# Variants of a minibinder against a Roadblock/LAMTOR2 domain

The target was a Roadblock/LAMTOR2 domain-containing protein from unclassified Euryarchaeota.

Target sequence: MGRESSDALEQAALSFLSGIDPDLGLDAALFVRRTGLVVASWMREGIRLDVVSVMAATMLASVDTIIESVGGPTPDVISVDTDAHQILATKVNSRAFLVVIAPKKVSRTVVRKTMRGLNARLAAAASKSTHLHVEETEKQRVNVRPPR

Starting binder sequence: SREARVTGAVAYLGYHFLLIDGKLFALSPDGEVYQIDVNGIKEMQEAMEKFSFDLKKNLSEEEKKKKLAEFLRPNVKNLEALPEEVRELVEEYS

Folding the sequences together gives this model.
């Protein structure tokens, strides 16, 4: 059933995220839906996410919608830099993102490689889920309005 | 195949303003996408950062609309490219 597939993917995501090497200095990793729903998360011990991290999922969905609407090539990575953090996201499938949050001082190459490694595992787990395949084929279209 | 770099992001009145790879976009609450030409990319980035910071203050809605106009009017090439609701506010509060 779709519920069992969702639970299996969530458990896989929790397992993969829990294996993050804490010495890399990452602050958080999130498996989120386009709707903003956090399916699974990991936070480094002693770290609490702020409002910026919660808003990242809706911003990423907006970026994806914009790029799709203007016919641009789908990016491998969407990145956001704030004063203190880097936020990198990659699309797991049409409905979900993997988001990694790190201090600016952490090497972007390290953050990117970590994120891509986790994404490959999540994408493989998600492609075996009937629930996620159904959601991928039923996505809603967004109206595009040309600039004035 | 690469990276889409977001260098500015701010939301107001259900509109999401995003500076993506040096281009400003607005996404409306009903999903319409507007591409908005800017006078200068760095200036727009700074203006977005300032507006985002201003929105965290305890401002009245009237004050927020004034900050919206300060954010957009000097940094957008053609106000006509803005969503109509946003353009009207910018013109009213300028």
């Amino acid at each position: 059933m779709g519920r069992e597939s969702s639970d299996a993917l969530e458990q896989a995501a929790l397992s993969f995220l829990s294996g993050i090497d804490p010495d890399l200095g990452l602050d958080a990793a999130l498996f989120v839906r386009r709707t903003g729903l956090v399916v699974a998360s990991w936070m480094r011990e002693g770290i609490r996410l702020d409002v910026v991290s919660v808003m990242a999922a809706t911003m990423l969905a907006s970026v994806d919608t914009i790029i799709e609407s203007v016919g641009g090539p789908t990016p491998d990575v969407i990145s956001v830099d704030t004063d203190a953090h880097q936020i990198l996201a990659t699309k797991v499938n049409s409905r979900a993102f993997l988001v990694v949050i790190a201090p600016k001082k952490v090497s972007r190459t390290v953050v990117r490689k970590t994120m891509r490694g986790l994404n490959a595992r999540l994408a493989a787990a998600a492609s075996k889920s009937t629930h996620l395949h159904v959601e991928e084929t039923e996505k809603q279209r967004v109206n595009v309005r040309p600039p004035r | 195949s690469r990276e889409a770099r977001v260098t500015g992001a701010v939301a107001y009145l259900g509109y999401h303003f995003l500076l993506i790879d040096g281009k400003l976009f607005a996404l409306s609450p009903d999903g319409e996408v507007y591409q908005i030409d800017v006078n200068g990319i760095k200036e727009m980035q700074e203006a977005m950062e300032k507006f985002s910071f201003d929105l965290k203050k305890n401002l009245s809605e009237e004050e927020k609309k004034k900050k919206l106009a300060e954010f957009l009017r000097p940094n957008v090439k053609n106000l006509e490219a803005l969503p109509e609701e946003v353009r009207e506010l910018v013109e009213e509060y300028s």

All structures and binding outcomes here were predicted computationally, and none was measured.

## 1. A to F at position 4

A4, in the binder's first strand, rested against target P75 and formed backbone hydrogen bonds with target V77 and S79. The F variant was predicted to bind far less tightly than the starting design, which remained the running best. No reliable bound arrangement emerged, suggesting that this version of the binder did not readily accommodate the ring.

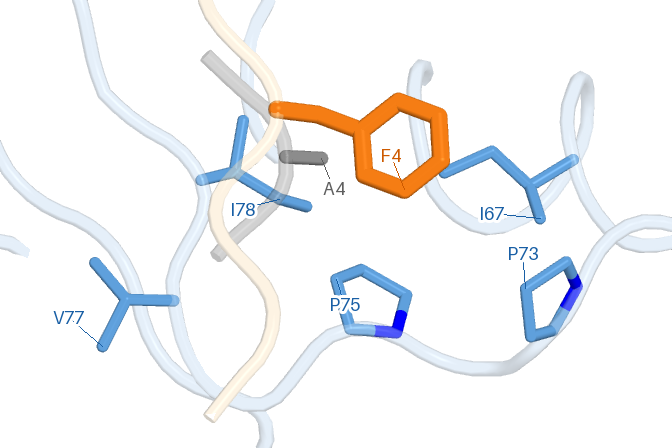
A (gray) to F (orange) at position 4, with target I67, P75, V77 and I78 in blue. Only one of the repeated predictions is pictured each time, with dashes for its possible hydrogen bonds; the text counts only contacts that most of the models share.

## 2. A to G at position 4

This mutation removed the methyl group with which binder A4 touched target P75. The modelled interface was worse than that of the running best, and A4 was kept. The variant could not be placed with confidence. Glycine probably cost a nonpolar contact and made the pairing strand more flexible.

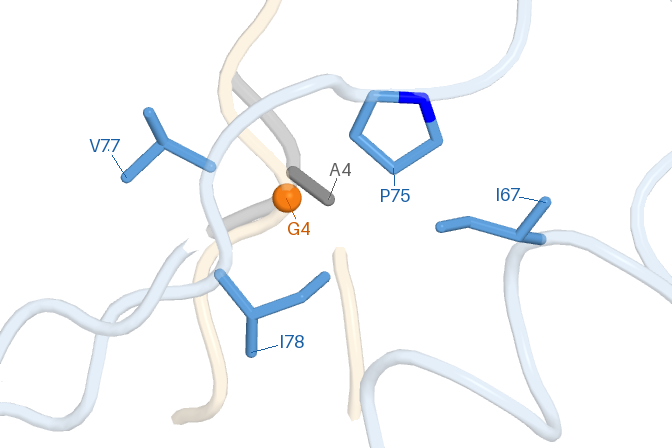
A to G at position 4, with target I67, P75, V77 and I78.

## 3. E to Y at position 49

E49, in the binder's first helix, lay near the likewise negative target D83. Taken on its own, mutation to Y appeared neutral for predicted binding, and it was not retained. Y49 made no stable target contact, and binder A9 lost its contact with target M59. Any relief of charge repulsion was apparently small or offset.

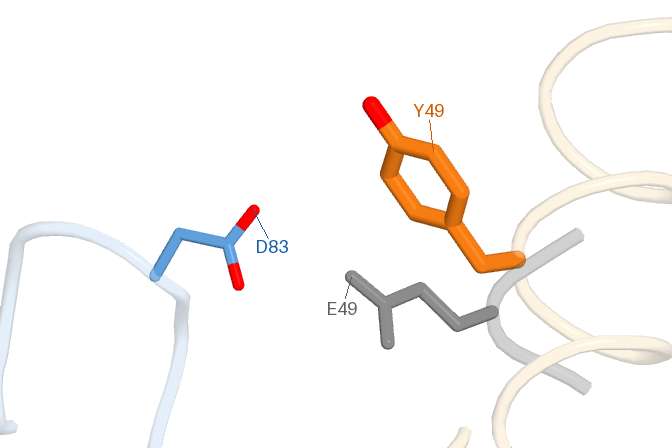
E to Y at position 49, with target D83.

## 4. V to D at position 33

V33, in the binder's fourth strand, lay against I66 and S69 of a target helix. Introduced into the running best, D was predicted to loosen binding, so V33 stayed. The complex had no well-defined geometry. A carboxylate beside target I66 would probably lose water without gaining a charged partner.

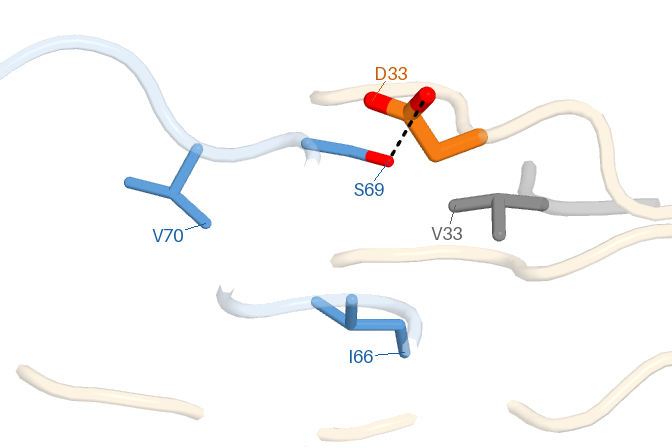
V to D at position 33, with target I66, S69 and V70.

## 5. V to I at position 6

V6, in the binder's first strand, touched target V80 and shared a backbone hydrogen bond with target S79. Mutation to I appeared to impair computed binding and was dropped. The binder's placement was uncertain, leaving no contacts to interpret, although the extra carbon may have hindered strand pairing.

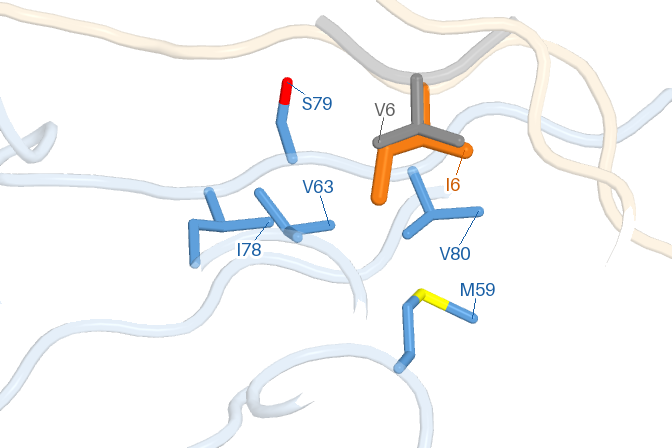
V to I at position 6, with target M59, V63, S79 and V80.

## 6. E to F at position 49

Binder E49, still close to the negative charge of target D83, was replaced with F. This variant was predicted to be a stronger binder and became the running best. F49 had no persistent target contact, but binder V6 gained one with target V63. Charge removal alone could not account for the gain, since Y had also removed the charge, and the contacts did not clearly explain why the two rings differed.

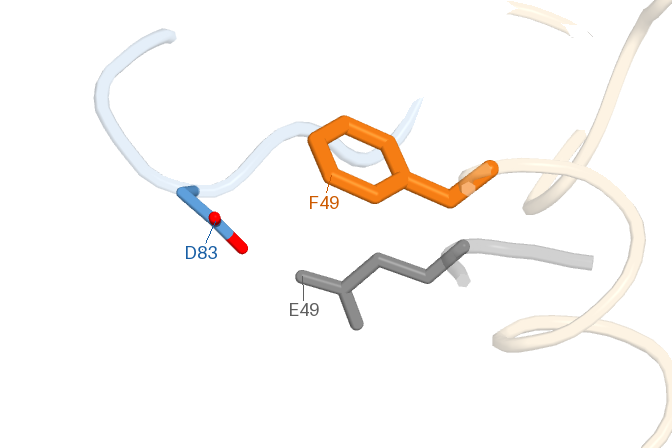
E to F at position 49, with target D83.

## 7. L to I at position 27

L27, in the binder's third strand, sat against the target helix at S62, T65 and I66. The I variant was expected to bind far less tightly than the running best and was discarded. It yielded no dependable model of the complex. Isoleucine is equally large but branches nearer the backbone, so shape probably mattered here beyond hydrophobicity.

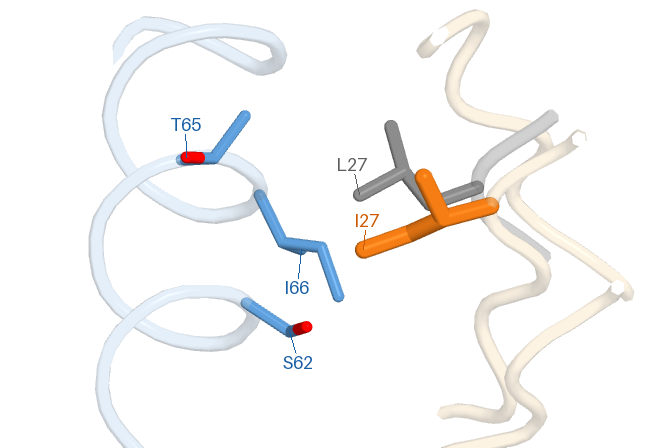
L to I at position 27, with target S62, T65 and I66.

## 8. R to K at position 5

R5, in the binder's first strand, formed a salt bridge with target D81. With K, the predicted interface was poorer than that of the running best, and R5 was retained. K5 kept the salt bridge, but binder R2 lost contact with target P75, and binder V6 lost both its contact with target V63 and its backbone hydrogen bond to target D81. Arginine's reach and broader charged group may have helped align the strand.

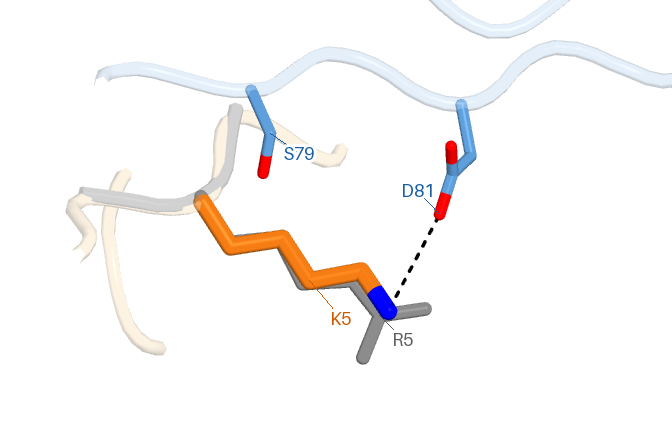
R to K at position 5, with target S79 and D81.

## 9. E to R at position 3

E3, in the binder's first strand, contacted target V77 and S79, hydrogen-bonded to the latter, and formed salt bridges with target R108 and R112. On its own, mutation to R appeared to strongly disfavor modelled binding, and it was rejected. No bound orientation could be assigned reliably. The charge reversal probably turned attraction to the target arginines into repulsion.

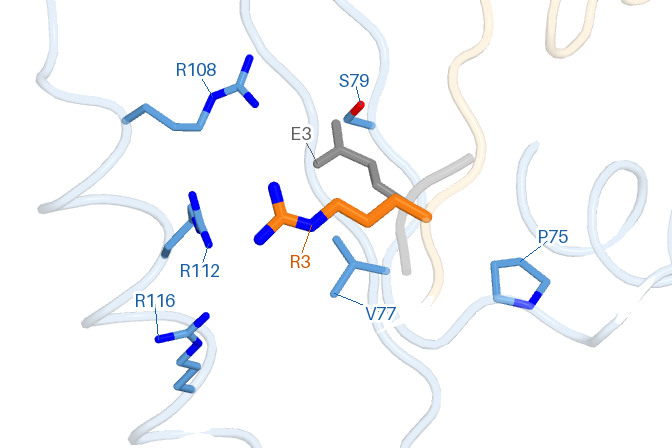
E to R at position 3, with target V77, S79, R108, R112 and R116.

## 10. F to R at position 53

F53, in the binder's first helix, had no consistent contact with the target. Placed in the running best, R tightened predicted binding and was carried forward. R53 formed a salt bridge with target D83, and binder F49 now touched target T82. These additions apparently outweighed the losses: binder E3 no longer packed against target S79 or paired with R108, and binder V6 left target V63.

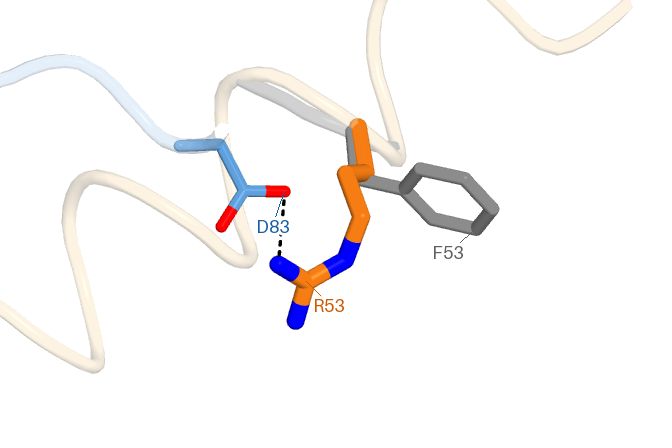
F to R at position 53, with target D83 and the previous binder superimposed on the variant's pose.

## 11. V to E at position 6

Binder V6 lay against target V80, between backbone hydrogen bonds to target S79 and D81. Mutation to E was predicted to impair binding severely and was not kept. The variant found no convincing position on the target. A charge in this nonpolar site was probably costly, and E, like I, was larger than valine.

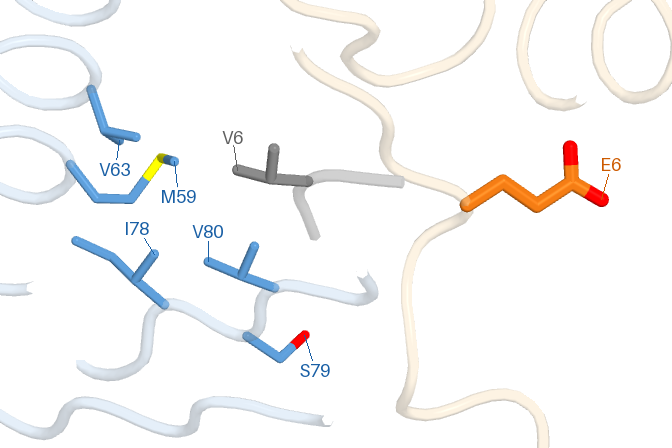
V to E at position 6, superimposed on the earlier design's pose, with target M59, V63, S79 and V80.

## 12. S to E at position 1

S1, in the binder's N-terminal loop, touched target D76. The E variant was about equal to the running best in computed binding, and S1 stayed. E1 contacted target D76 and V77 and formed salt bridges with target R112 and R116, while binder L18 and I20 gained contact with target V63. Ion pairs at a presumably mobile, solvated chain end may have contributed little.

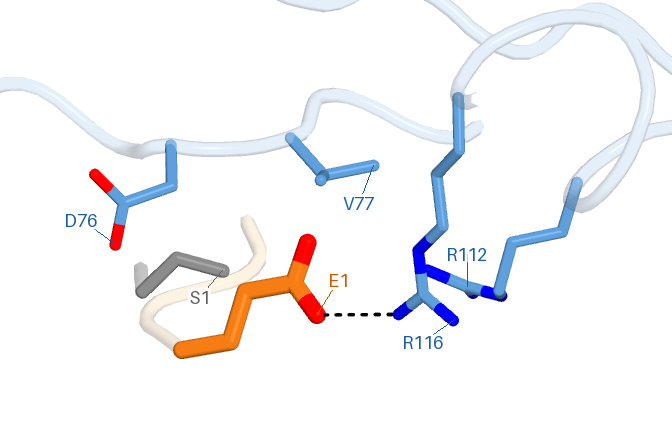
S to E at position 1, with target D76, V77, R112 and R116.

## 13. E to T at position 3

Binder E3 now touched target V77, hydrogen-bonded to target S79 and paired with target R112. The T variant was modelled as binding less tightly than the running best and was set aside. T3 kept only the V77 contact, although binder I20 gained one with target V63. Together with the R variant, this suggested that the site needed glutamate's negative charge and reach.

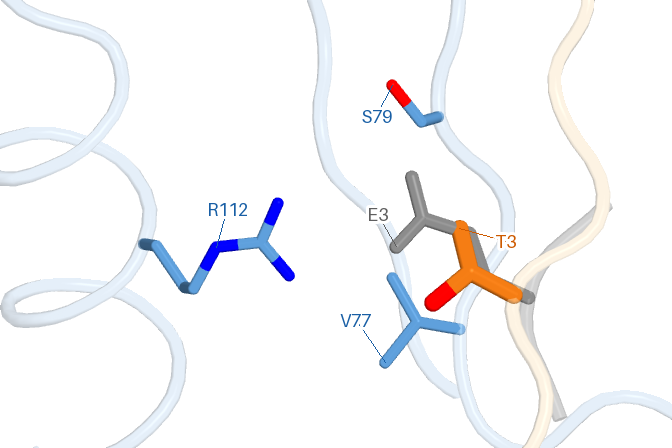
E to T at position 3, with target V77, S79 and R112.

## 14. A to F at position 4

This mutation was repeated in the binder carrying F49 and R53, where A4 still touched target P75 and bonded to the backbone of target V77 and S79. The predicted interface was better, and the variant became the running best. F4 kept the backbone bonds and reached a nonpolar patch formed by target V63, I67, P75 and I78. Binder R53 added packing against target D83, while binder V33 lost target I66.

The same mutation had been strongly unfavorable in variant 1. Its effect therefore depended on the changes at positions 49 and 53, which may have anchored the binder well enough for the ring to settle.

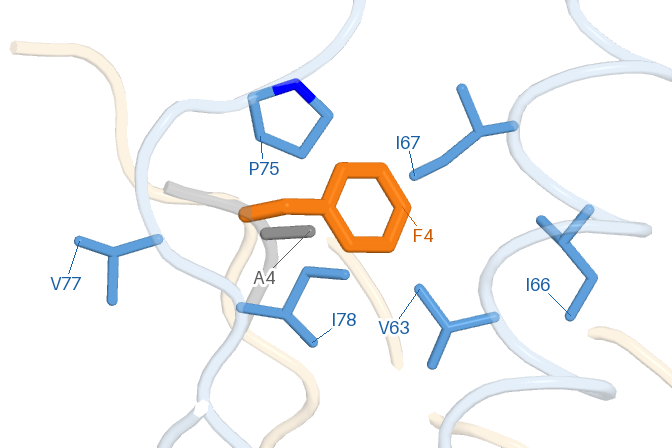
A to F at position 4, with target V63, I67, P75 and I78.

## 15. V to I at position 6

Binder V6, still touching target V80 and bonded to the backbone of target S79 and D81, was again changed to I. The mutation appeared to disfavor predicted binding, and V6 remained. I6 kept those interactions and added target V63, while binder E3 and H16 gained packing against target S79 and T58, respectively. However, binder L18 lost target S62, and binder L27 lost target T65. The extra bulk may have shifted the binder's sheet on the target helix, consistent with the limited room suggested by variant 5.

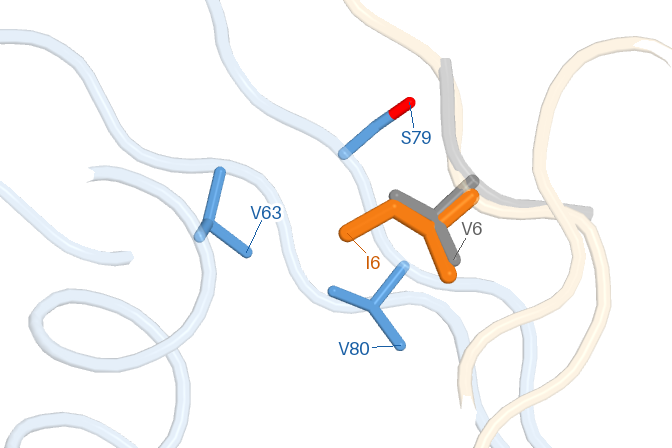
V to I at position 6, with target V63, S79 and V80.

## 16. A to F at position 9

A9, in the binder's first strand, contacted target M59. Built into the running best, F was predicted to tighten binding and was adopted. F9 touched both M59 and V80 of the target, and binder H16 gained a hydrogen bond to target S62. The ring probably filled nonpolar space between the target's helix and strand that alanine could not span.

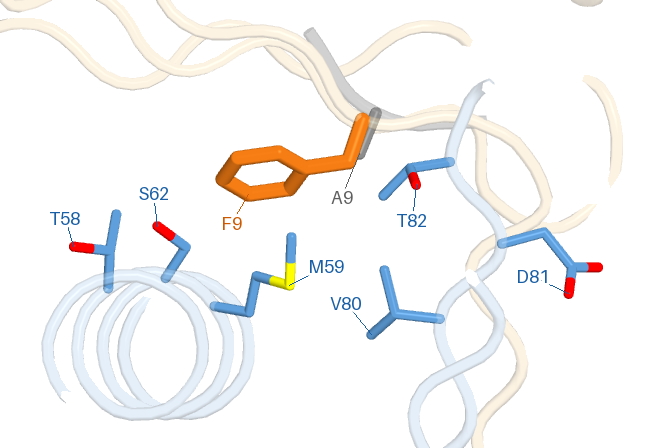
A to F at position 9, with target T58, M59, S62 and V80.

## Final design and target preferences

The best design overall was variant 16, which combined A to F at positions 4 and 9, E to F at position 49, and F to R at position 53. Its predicted binding was far better than that of the starting design, and its interface was modelled with confidence.

Final binder sequence: SREFRVTGFVAYLGYHFLLIDGKLFALSPDGEVYQIDVNGIKEMQEAMFKFSRDLKKNLSEEEKKKKLAEFLRPNVKNLEALPEEVRELVEEYS

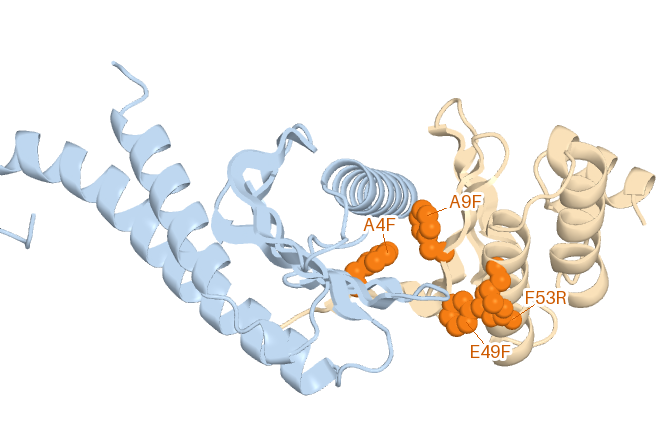
The final complex, with the target in pale blue, the binder in pale orange and side chains that differ from the start as orange spheres.

The predictions favored a binder whose residues 2, 4 and 6 paired with the target backbone at D76, V77, S79 and D81. Along that strand, they preferred valine at position 6 and aromatic rings at positions 4 and 9, facing target V63, I67 and P75 and target M59 and V80, respectively. The ring at position 4 helped only in the background containing F49 and R53. Nonpolar binder residues L18, I20, F25, L27 and V33 covered the target helix from S62 to V70.

Around this core, the predictions favored complementary charges: binder E3 against target R112, binder R5 against target D81, and binder R53 against target D83, with the uncharged binder F49 lying along target D81 to D83. They disfavored acidic residues at nonpolar positions 6 and 33, loss or reversal of the charge at position 3, and glycine at position 4. Even the conservative changes to K at position 5 and to I at positions 6 and 27 weakened predicted binding, suggesting that this target selected for side-chain shape as well as chemical class.